Interviewer: The target is L-rhamnose mutarotase from Alphaproteobacteria, with this sequence: MSNAMPAPTTRHVLLLDIHPDDANVSAYRDWHRAGGPPEAITRSIRQSGIVSLEIWHMFDRLAMVMETAPGFSFEAKAAADAADPDVQAWEALMDQFQRRLPSAPTDTKWVRAQRIYSLDDQP

The starting design is a 93-residue minibinder: MSEEEKKSLKELEKLLKKLRKELRKEEGVTEEMTERIIESFRATFEAARKGGLNLKKIVKNLAKAGKRSKKGYRQAAKDAREEAERRERGEIR

Modelled complex:
């Protein structure tokens, strides 16, 4: 029997809006197809300790669901991104499709949601 | 290229010229790194142009991205100097 235990991961849900017109949504989805994002972006995500990342779309809302390994830091990821020109160029392109949430802090696009219910917490 | 696109391209090149000058001042940023940054921004603009996106907005966002990149490189250089000084004093291994 394997002694390997799955590494614990932490789930995060982040929210952002998107301009909901069909052309904009279609272009945004196209940029995210398999092979659509630049390889440098995928590498940056994997190197940061993000083990799973999905983006879901409904109407004018995007939801990012990601799982992170121990040692992941949102602050560290933000600092690495700020120093990576490929990430900055990608974020600039993405900004055209995306719309900030009304109450988001000025320097934040994806806003972390708070978990308010877990079935595991129930008796 | 339309007149509006030509105007936006002119603004992009102005941004890139300024960014190149600023990055040359940053410790640890080589000419090779600088030209990679410039090329990435040009590629983003061209992708946006081919996609019919708002080029004025793209150039504005690239200006913001350039400022963030400069700040990031400046901080990384500061961190590297501080780590090297600690190693010389034997505070880390």
């Amino acid at each position: 029997m394997s002694n390997a235990m799955p590494a614990p991961t932490t789930r995060h849900v982040l929210l952002l809006d998107i301009h909901p017109d069909d052309a904009n949504v279609s272009a945004y989805r196209d940029w995210h197809r398999a092979g659509g994002p630049p390889e440098a972006i995928t590498r940056s995500i994997r190197q940061s300790g993000i083990v799973s990342l999905e983006i879901w779309h409904m109407f004018d809302r995007l939801a990012m669901v990601m799982e992170t390994a121990p040692g992941f830091s949102f602050e560290a990821k933000a600092a690495a991104d700020a120093a990576d020109p490929d990430v900055q160029a990608w974020e600039a392109l993405m900004d055209q499709f995306q719309r900030r949430l009304p109450s988001a802090p000025t320097d934040t696009k994806w806003v972390r949601a708070q978990r308010i219910y877990s079935l595991d917490d129930q008796p | 290229m339309s007149e509006e696109e030509k105007k936006s391209l002119k603004e992009l090149e102005k941004l890139l010229k300024k960014l190149r000058k600023e990055l040359r001042k940053e410790e640890g940023v080589t000419e090779e790194m600088t030209e990679r940054i410039i090329e990435s921004f040009r590629a983003t603009f061209e992708a946006a142009r081919k996609g019919g996106l708002n080029l004025k907005k793209i150039v504005k966002n690239l200006a913001k991205a350039g400022k963030r990149s400069k700040k990031g490189y400046r901080q990384a250089a500061k961190d590297a100097r501080e780590e090297a000084e600690r190693r010389e004093r034997g505070e880390i291994r």

How does it sit on the target?

Designer: The predictions don't settle on a reliable placement for it. All the structures and outcomes here come from computation, and none has been checked by experiment.

Interviewer: What does leucine in place of Ser69, in the binder's third helix, do?

Designer: Predicted affinity increases sharply, and this mutant becomes the current lead. The binder now has a defined position, with its Leu69 against the target's Ala83, Asp84, Pro85 and Gln88. Leucine probably anchors the helix by covering nonpolar surface that a small, polar serine cannot.

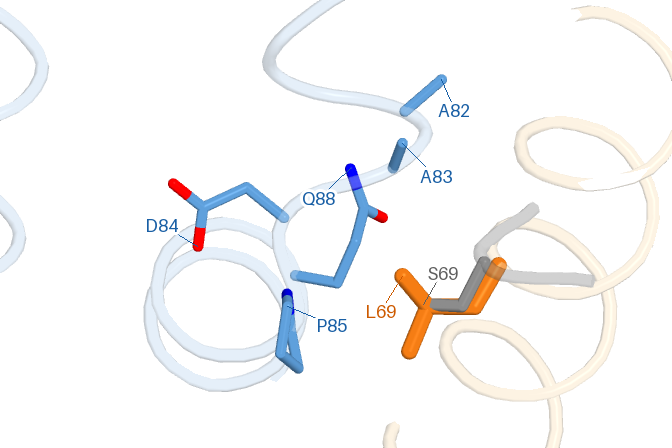
Leucine in place of Ser69 near target Ala83, Asp84, Pro85 and Gln88, with the old side chain gray, the new one orange and target residues blue. Each close-up shows one of several predicted models, with close polar atoms joined by dashes; the text counts only contacts that most of the models share.

Interviewer: And glutamine in place of its neighbour, Arg68?

Designer: That mutant greatly underperforms the current lead in silico and is dropped. Arginine hydrogen-bonds to target Gln88, while with glutamine the binder's whole placement becomes uncertain. Glutamine can form hydrogen bonds too, so arginine's reach or charge may be what matters.

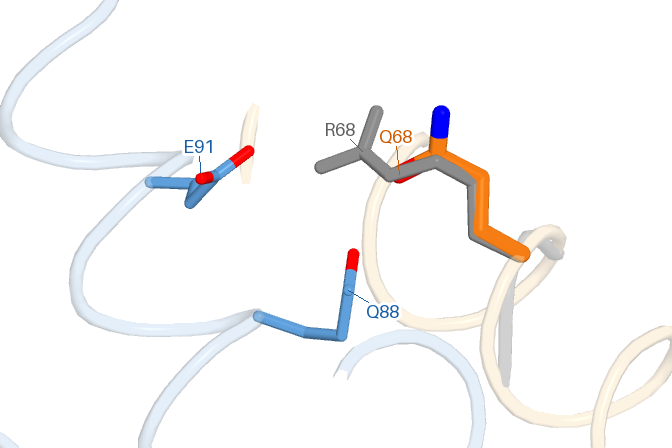
Glutamine in place of Arg68, overlaid on the earlier design's pose, with target Gln88 and Glu91.

Interviewer: What about isoleucine in place of the binder's Leu69?

Designer: Predicted affinity decreases steeply, so leucine stays. Isoleucine keeps target Pro85 and Gln88 but misses Ala83 and Asp84. Binder Arg68 also loses its hydrogen bond and lies near the similarly charged target Arg100, although binder Asn61 gains contact with target Asp95. Isoleucine branches closer to the backbone, which seems to fit this patch poorly.

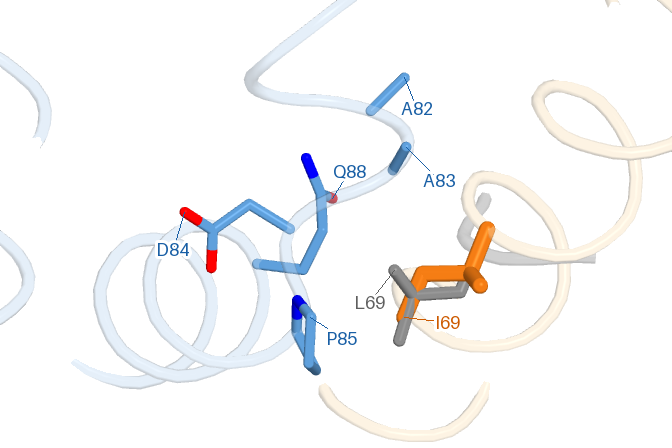
Isoleucine in place of Leu69, with target Ala83, Asp84, Pro85 and Gln88.

Interviewer: How does tyrosine in place of Lys57 fare, in the same helix?

Designer: It underperforms in silico and isn't kept. Both side chains rest against target Gln96, so the contacts don't explain the loss.

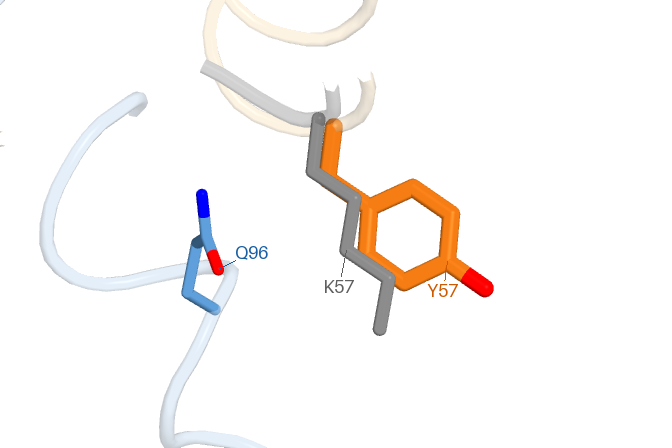
Tyrosine in place of Lys57, beside target Gln96.

Interviewer: In the binder's second helix, what about methionine in place of Arg36?

Designer: Predicted affinity decreases, and arginine stays. Arginine forms a salt bridge with target Asp86, whereas methionine finds no lasting partner. One possibility is that a nonpolar side chain is poorly suited to this polar spot.

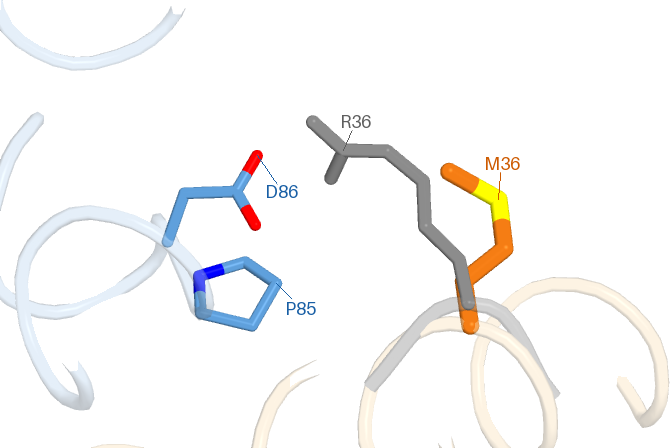
Methionine in place of Arg36, with target Pro85 and Asp86.

Interviewer: And methionine in place of Ala47, further along that helix?

Designer: This mutant outperforms the current lead in silico and takes over. Alanine only grazes target Trp31, but methionine lies against it. A long, flexible, sulfur-containing side chain suits an aromatic ring, which plausibly explains the gain.

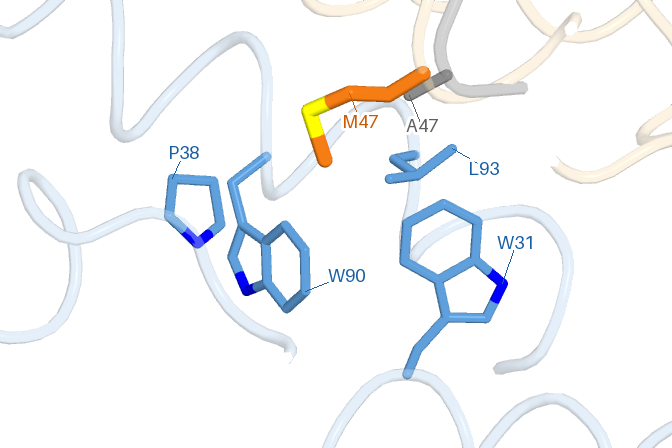
Methionine in place of Ala47, with target Trp31, Pro38, Trp90 and Leu93.

Interviewer: What happens with isoleucine in place of the binder's Thr44?

Designer: Predicted affinity is about the same, so threonine remains. Isoleucine keeps the contact with target Ala89 and adds Trp90 and Leu93. Meanwhile, binder Ser40 gains contact with target Asp86 but loses its hydrogen bond to the backbone of target Pro85. These changes may cancel out.

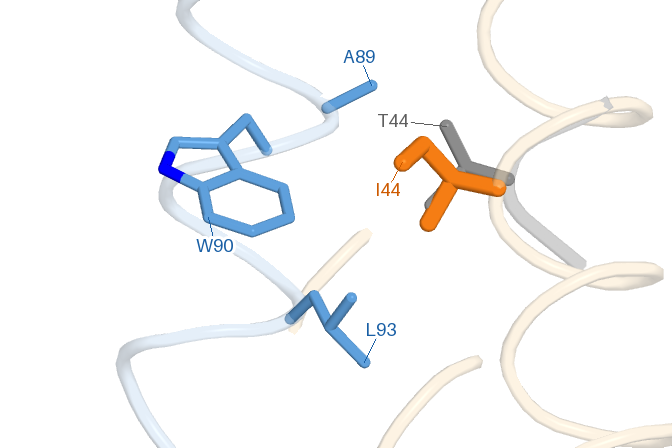
Isoleucine in place of Thr44, with target Ala89, Trp90 and Leu93.

Interviewer: And phenylalanine in place of the binder's Lys57?

Designer: It underperforms in silico and is set aside. The contact with target Gln96 persists, again leaving no clear cause. Since both aromatic replacements lose ground, lysine's flexibility or charge may be useful here.

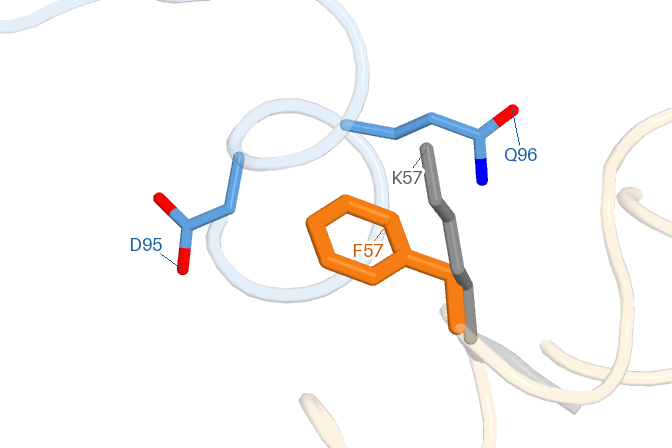
Phenylalanine in place of Lys57, beside target Gln96.

Interviewer: What does valine in place of Leu62 do, in the binder's third helix?

Designer: It brings a large decrease in predicted affinity, so leucine stays. Leucine sits against target Ala89 and Ala92, while valine only brushes Ala92. Those alanines hardly project from their helix, so the binder probably has to supply the reach.

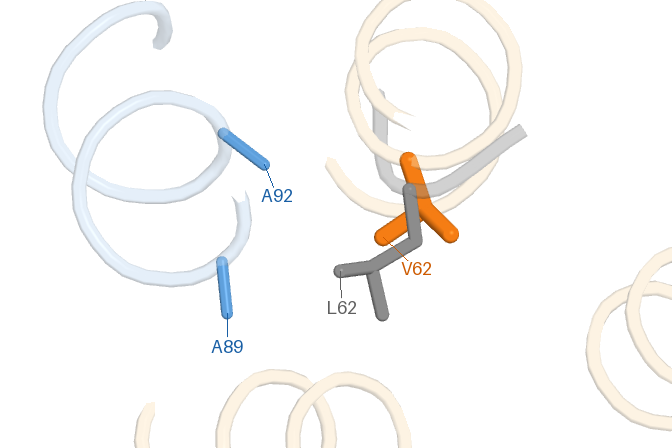
Valine in place of Leu62, with target Ala89 and Ala92.

Interviewer: And glutamine in place of Ile58, one turn away?

Designer: The mutant roughly matches the current lead in silico and isn't adopted. Isoleucine contacts target Leu93 and Gln96. Glutamine keeps the first and hydrogen-bonds to the second, which binder Leu53 now also touches. The new interactions may make up for a less hydrophobic side chain.

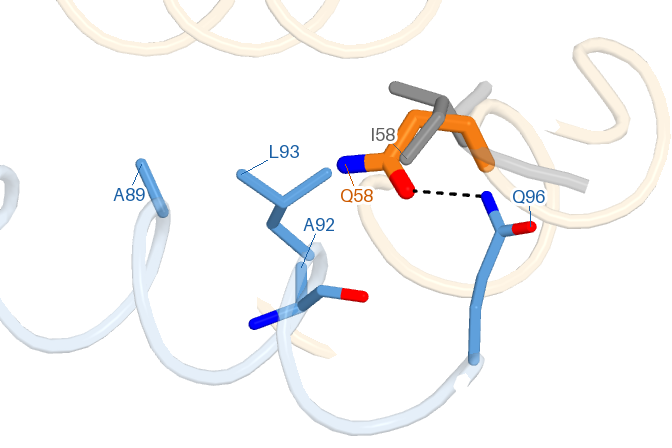
Glutamine in place of Ile58, with target Ala89, Ala92, Leu93 and Gln96.

Interviewer: How about valine in place of the binder's Met47?

Designer: Predicted affinity decreases greatly, and methionine is retained. Valine still meets target Trp31, but binder Leu53 loses target Leu93, and binder Leu62 loses target Ala89. The short, branched side chain may shift how the helices sit.

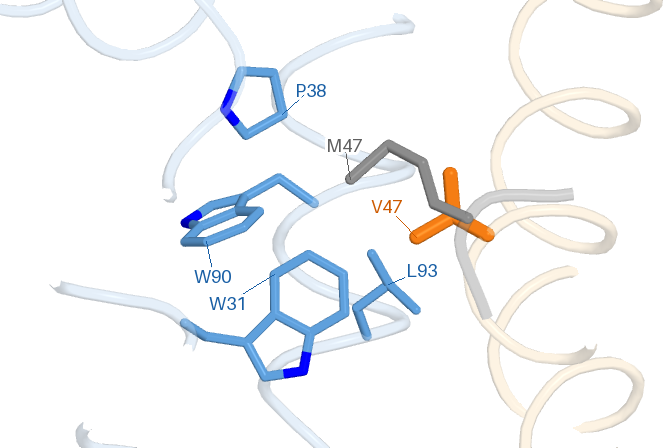
Valine in place of Met47, with target Trp31, Pro38, Trp90 and Leu93.

Interviewer: What about phenylalanine in place of Leu53, in the loop between those binder helices?

Designer: It underperforms by a wide margin in silico and is dropped. Leucine nestles against target Trp31, Leu93 and Phe97. Phenylalanine keeps them all and adds Gln96, so the contacts alone don't account for the result. Its rigid ring may be too bulky.

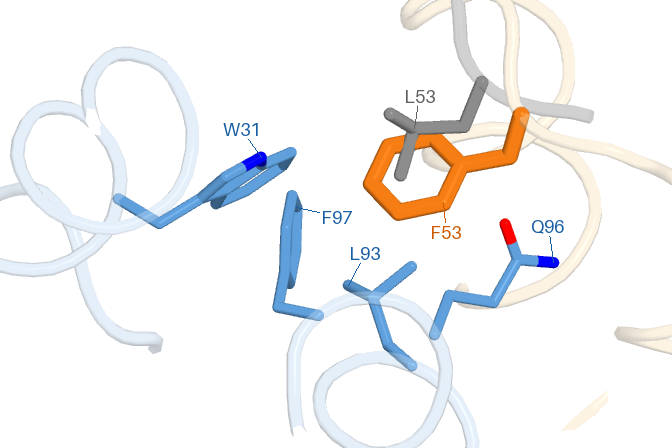
Phenylalanine in place of Leu53, with target Trp31, Leu93, Gln96 and Phe97.

Interviewer: And serine in place of Leu69, restoring the binder's starting residue?

Designer: Predicted affinity decreases sharply, so leucine stays. Its packing against target Ala83, Asp84, Pro85 and Gln88 gives way to faint contact with Ala82 and Gln88. Binder Asn61 picks up target Asp95, but apparently neither that nor binder Met47 compensates.

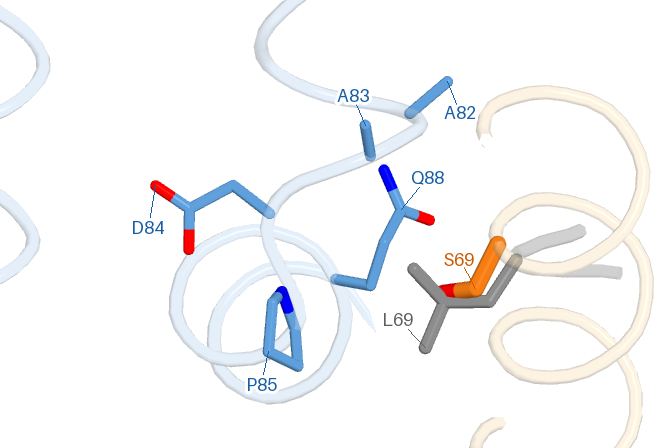
Serine in place of Leu69, with target Ala82, Ala83, Asp84, Pro85 and Gln88.

Interviewer: What does proline in place of Ala48 do, in the binder's second helix?

Designer: The mutant heavily underperforms in silico and isn't kept. Alanine lightly touches target Leu93, whereas proline skims Trp31. Binder Ile58 loses target Gln96, and binder Lys50 meets target Asp30 while nearing the positive charge of target Arg33. Proline lacks the backbone hydrogen that helices rely on, so it probably distorts this segment.

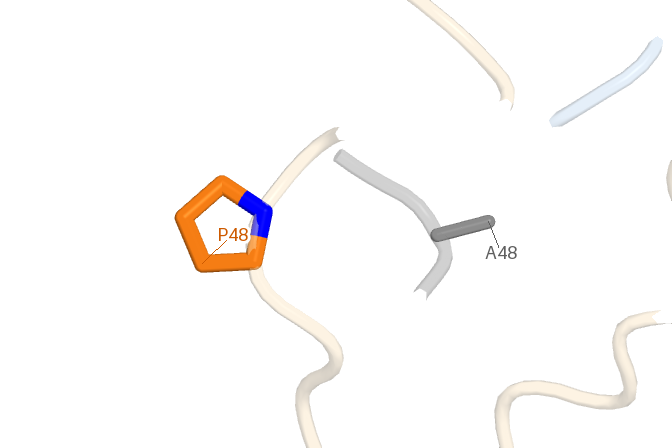
Proline in place of Ala48, with the old binder overlaid on the new pose and no target residue near enough to draw.

Interviewer: And leucine in place of that same Ala48?

Designer: Predicted affinity decreases steeply, and alanine remains. Leucine makes fuller contact with target Leu93, but binder Leu53 loses its own contact there. Leucine may crowd its neighbour, so both mutants suggest a need for a small, helix-friendly residue.

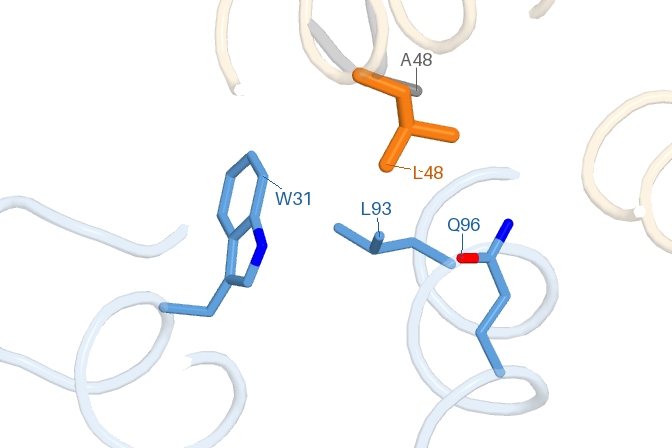
Leucine in place of Ala48, with target Trp31, Leu93 and Gln96.

Interviewer: How does glycine in place of the binder's Leu53 fare?

Designer: It greatly underperforms in silico, leaving the current lead unchanged. Without a side chain, the position has no stable hold on target Trp31, Leu93 or Phe97. Taken with phenylalanine, this suggests the hydrophobic patch prefers something of leucine's size and shape.

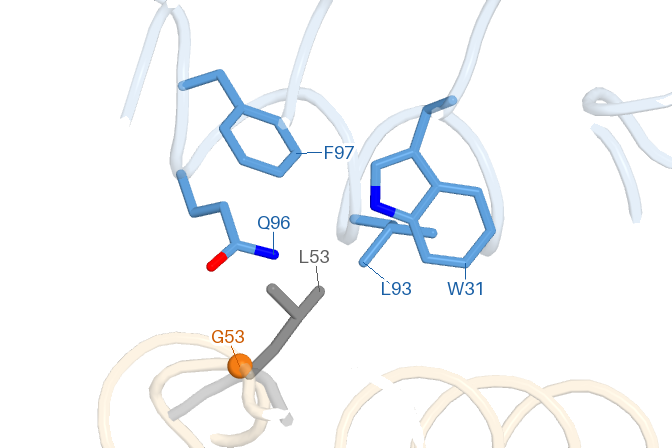
Glycine in place of Leu53, with target Trp31, Leu93, Gln96 and Phe97.

Interviewer: What about alanine in place of Ile37, in the binder's second helix?

Designer: Predicted affinity increases, making this mutant the current lead. Both residues contact target Pro85. Binder Ser40 gains contact with target Asp86, while binder Tyr73 loses a hydrogen bond to the backbone of target Ala83. The smaller side chain may let the helix settle more comfortably, though the contacts don't establish that.

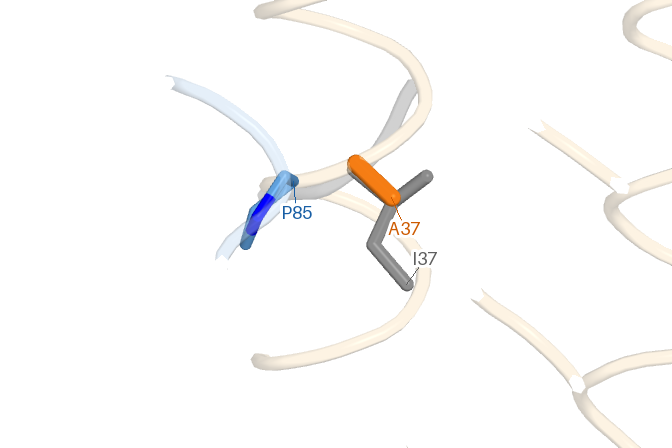
Alanine in place of Ile37, beside target Pro85.

Interviewer: And serine in place of Asn61, in the binder's third helix?

Designer: It performs about equally in silico, so asparagine stays. Both touch target Ala92, but serine swaps a hydrogen bond to that residue's backbone for one to target Gln96. Binder Lys57 loses Gln96, while binder Arg36 gains a salt bridge to target Asp84 and contact with Pro85. It looks like an even trade.

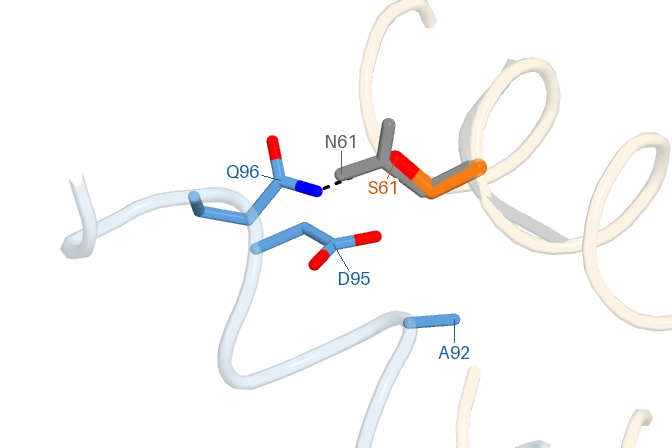
Serine in place of Asn61, with target Ala92, Asp95 and Gln96.

Interviewer: What happens with aspartate in place of the binder's Arg36?

Designer: Predicted affinity is essentially unchanged, and the edit isn't carried forward. The salt bridge to target Asp86 disappears, and aspartate merely grazes target Pro85. Losing that bridge is therefore unlikely to explain the methionine result by itself. Polarity may matter more than the sign of the charge, although the two edits sit in different leads.

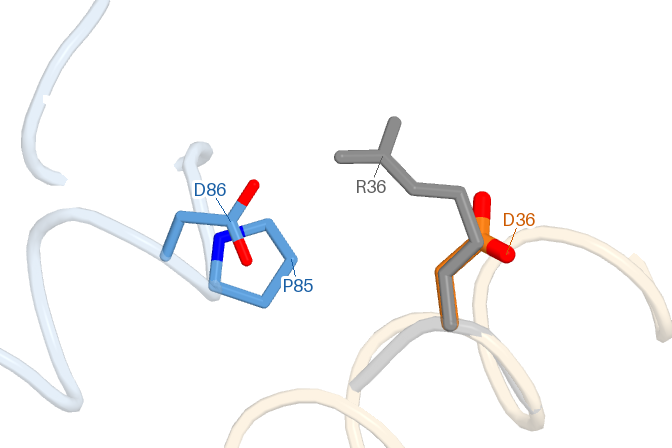
Aspartate in place of Arg36, with target Pro85 and Asp86.

Interviewer: Which design comes out best overall?

Designer: The one with leucine in place of Ser69, methionine in place of Ala47 and alanine in place of Ile37. It far outperforms the start in silico and has a confidently predicted interface. Its sequence is: MSEEEKKSLKELEKLLKKLRKELRKEEGVTEEMTERAIESFRATFEMARKGGLNLKKIVKNLAKAGKRLKKGYRQAAKDAREEAERRERGEIR

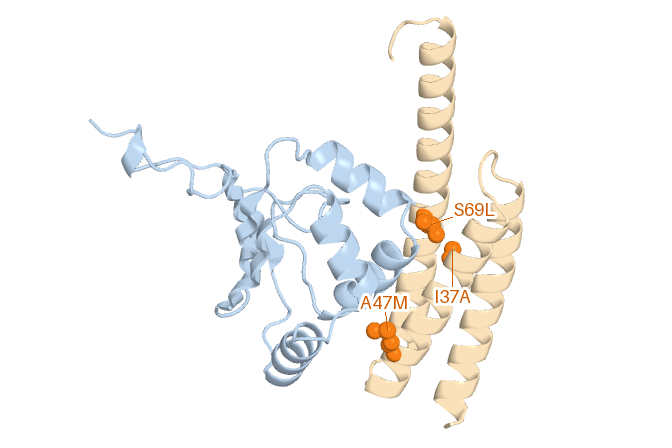
The whole final complex, with the target pale blue, the binder pale orange and the side chains that differ from the start as orange spheres.

Interviewer: So what does this target want from a binder?

Designer: The predictions favor closely fitted nonpolar side chains on two helices and their connecting loop. Binder Leu69 covers target Ala83, Pro85 and Gln88, and binder Leu62 reaches target Ala89 and Ala92. Binder Met47 and Leu53 share target Trp31, extending to target Pro38 and Phe97 respectively.

Around those anchors, they favor binder Arg68 for its hydrogen bond to target Gln88, alanine at binder positions 37 and 48, lysine over an aromatic ring at 57, and probably a polar residue at 36. Binder positions 44, 58 and 61 each tolerate the alternative tried.

They disfavor shortening or reshaping the anchors, and putting proline or bulk at binder position 48. Fit appears to matter more than touching extra target residues, which doesn't reliably increase predicted affinity.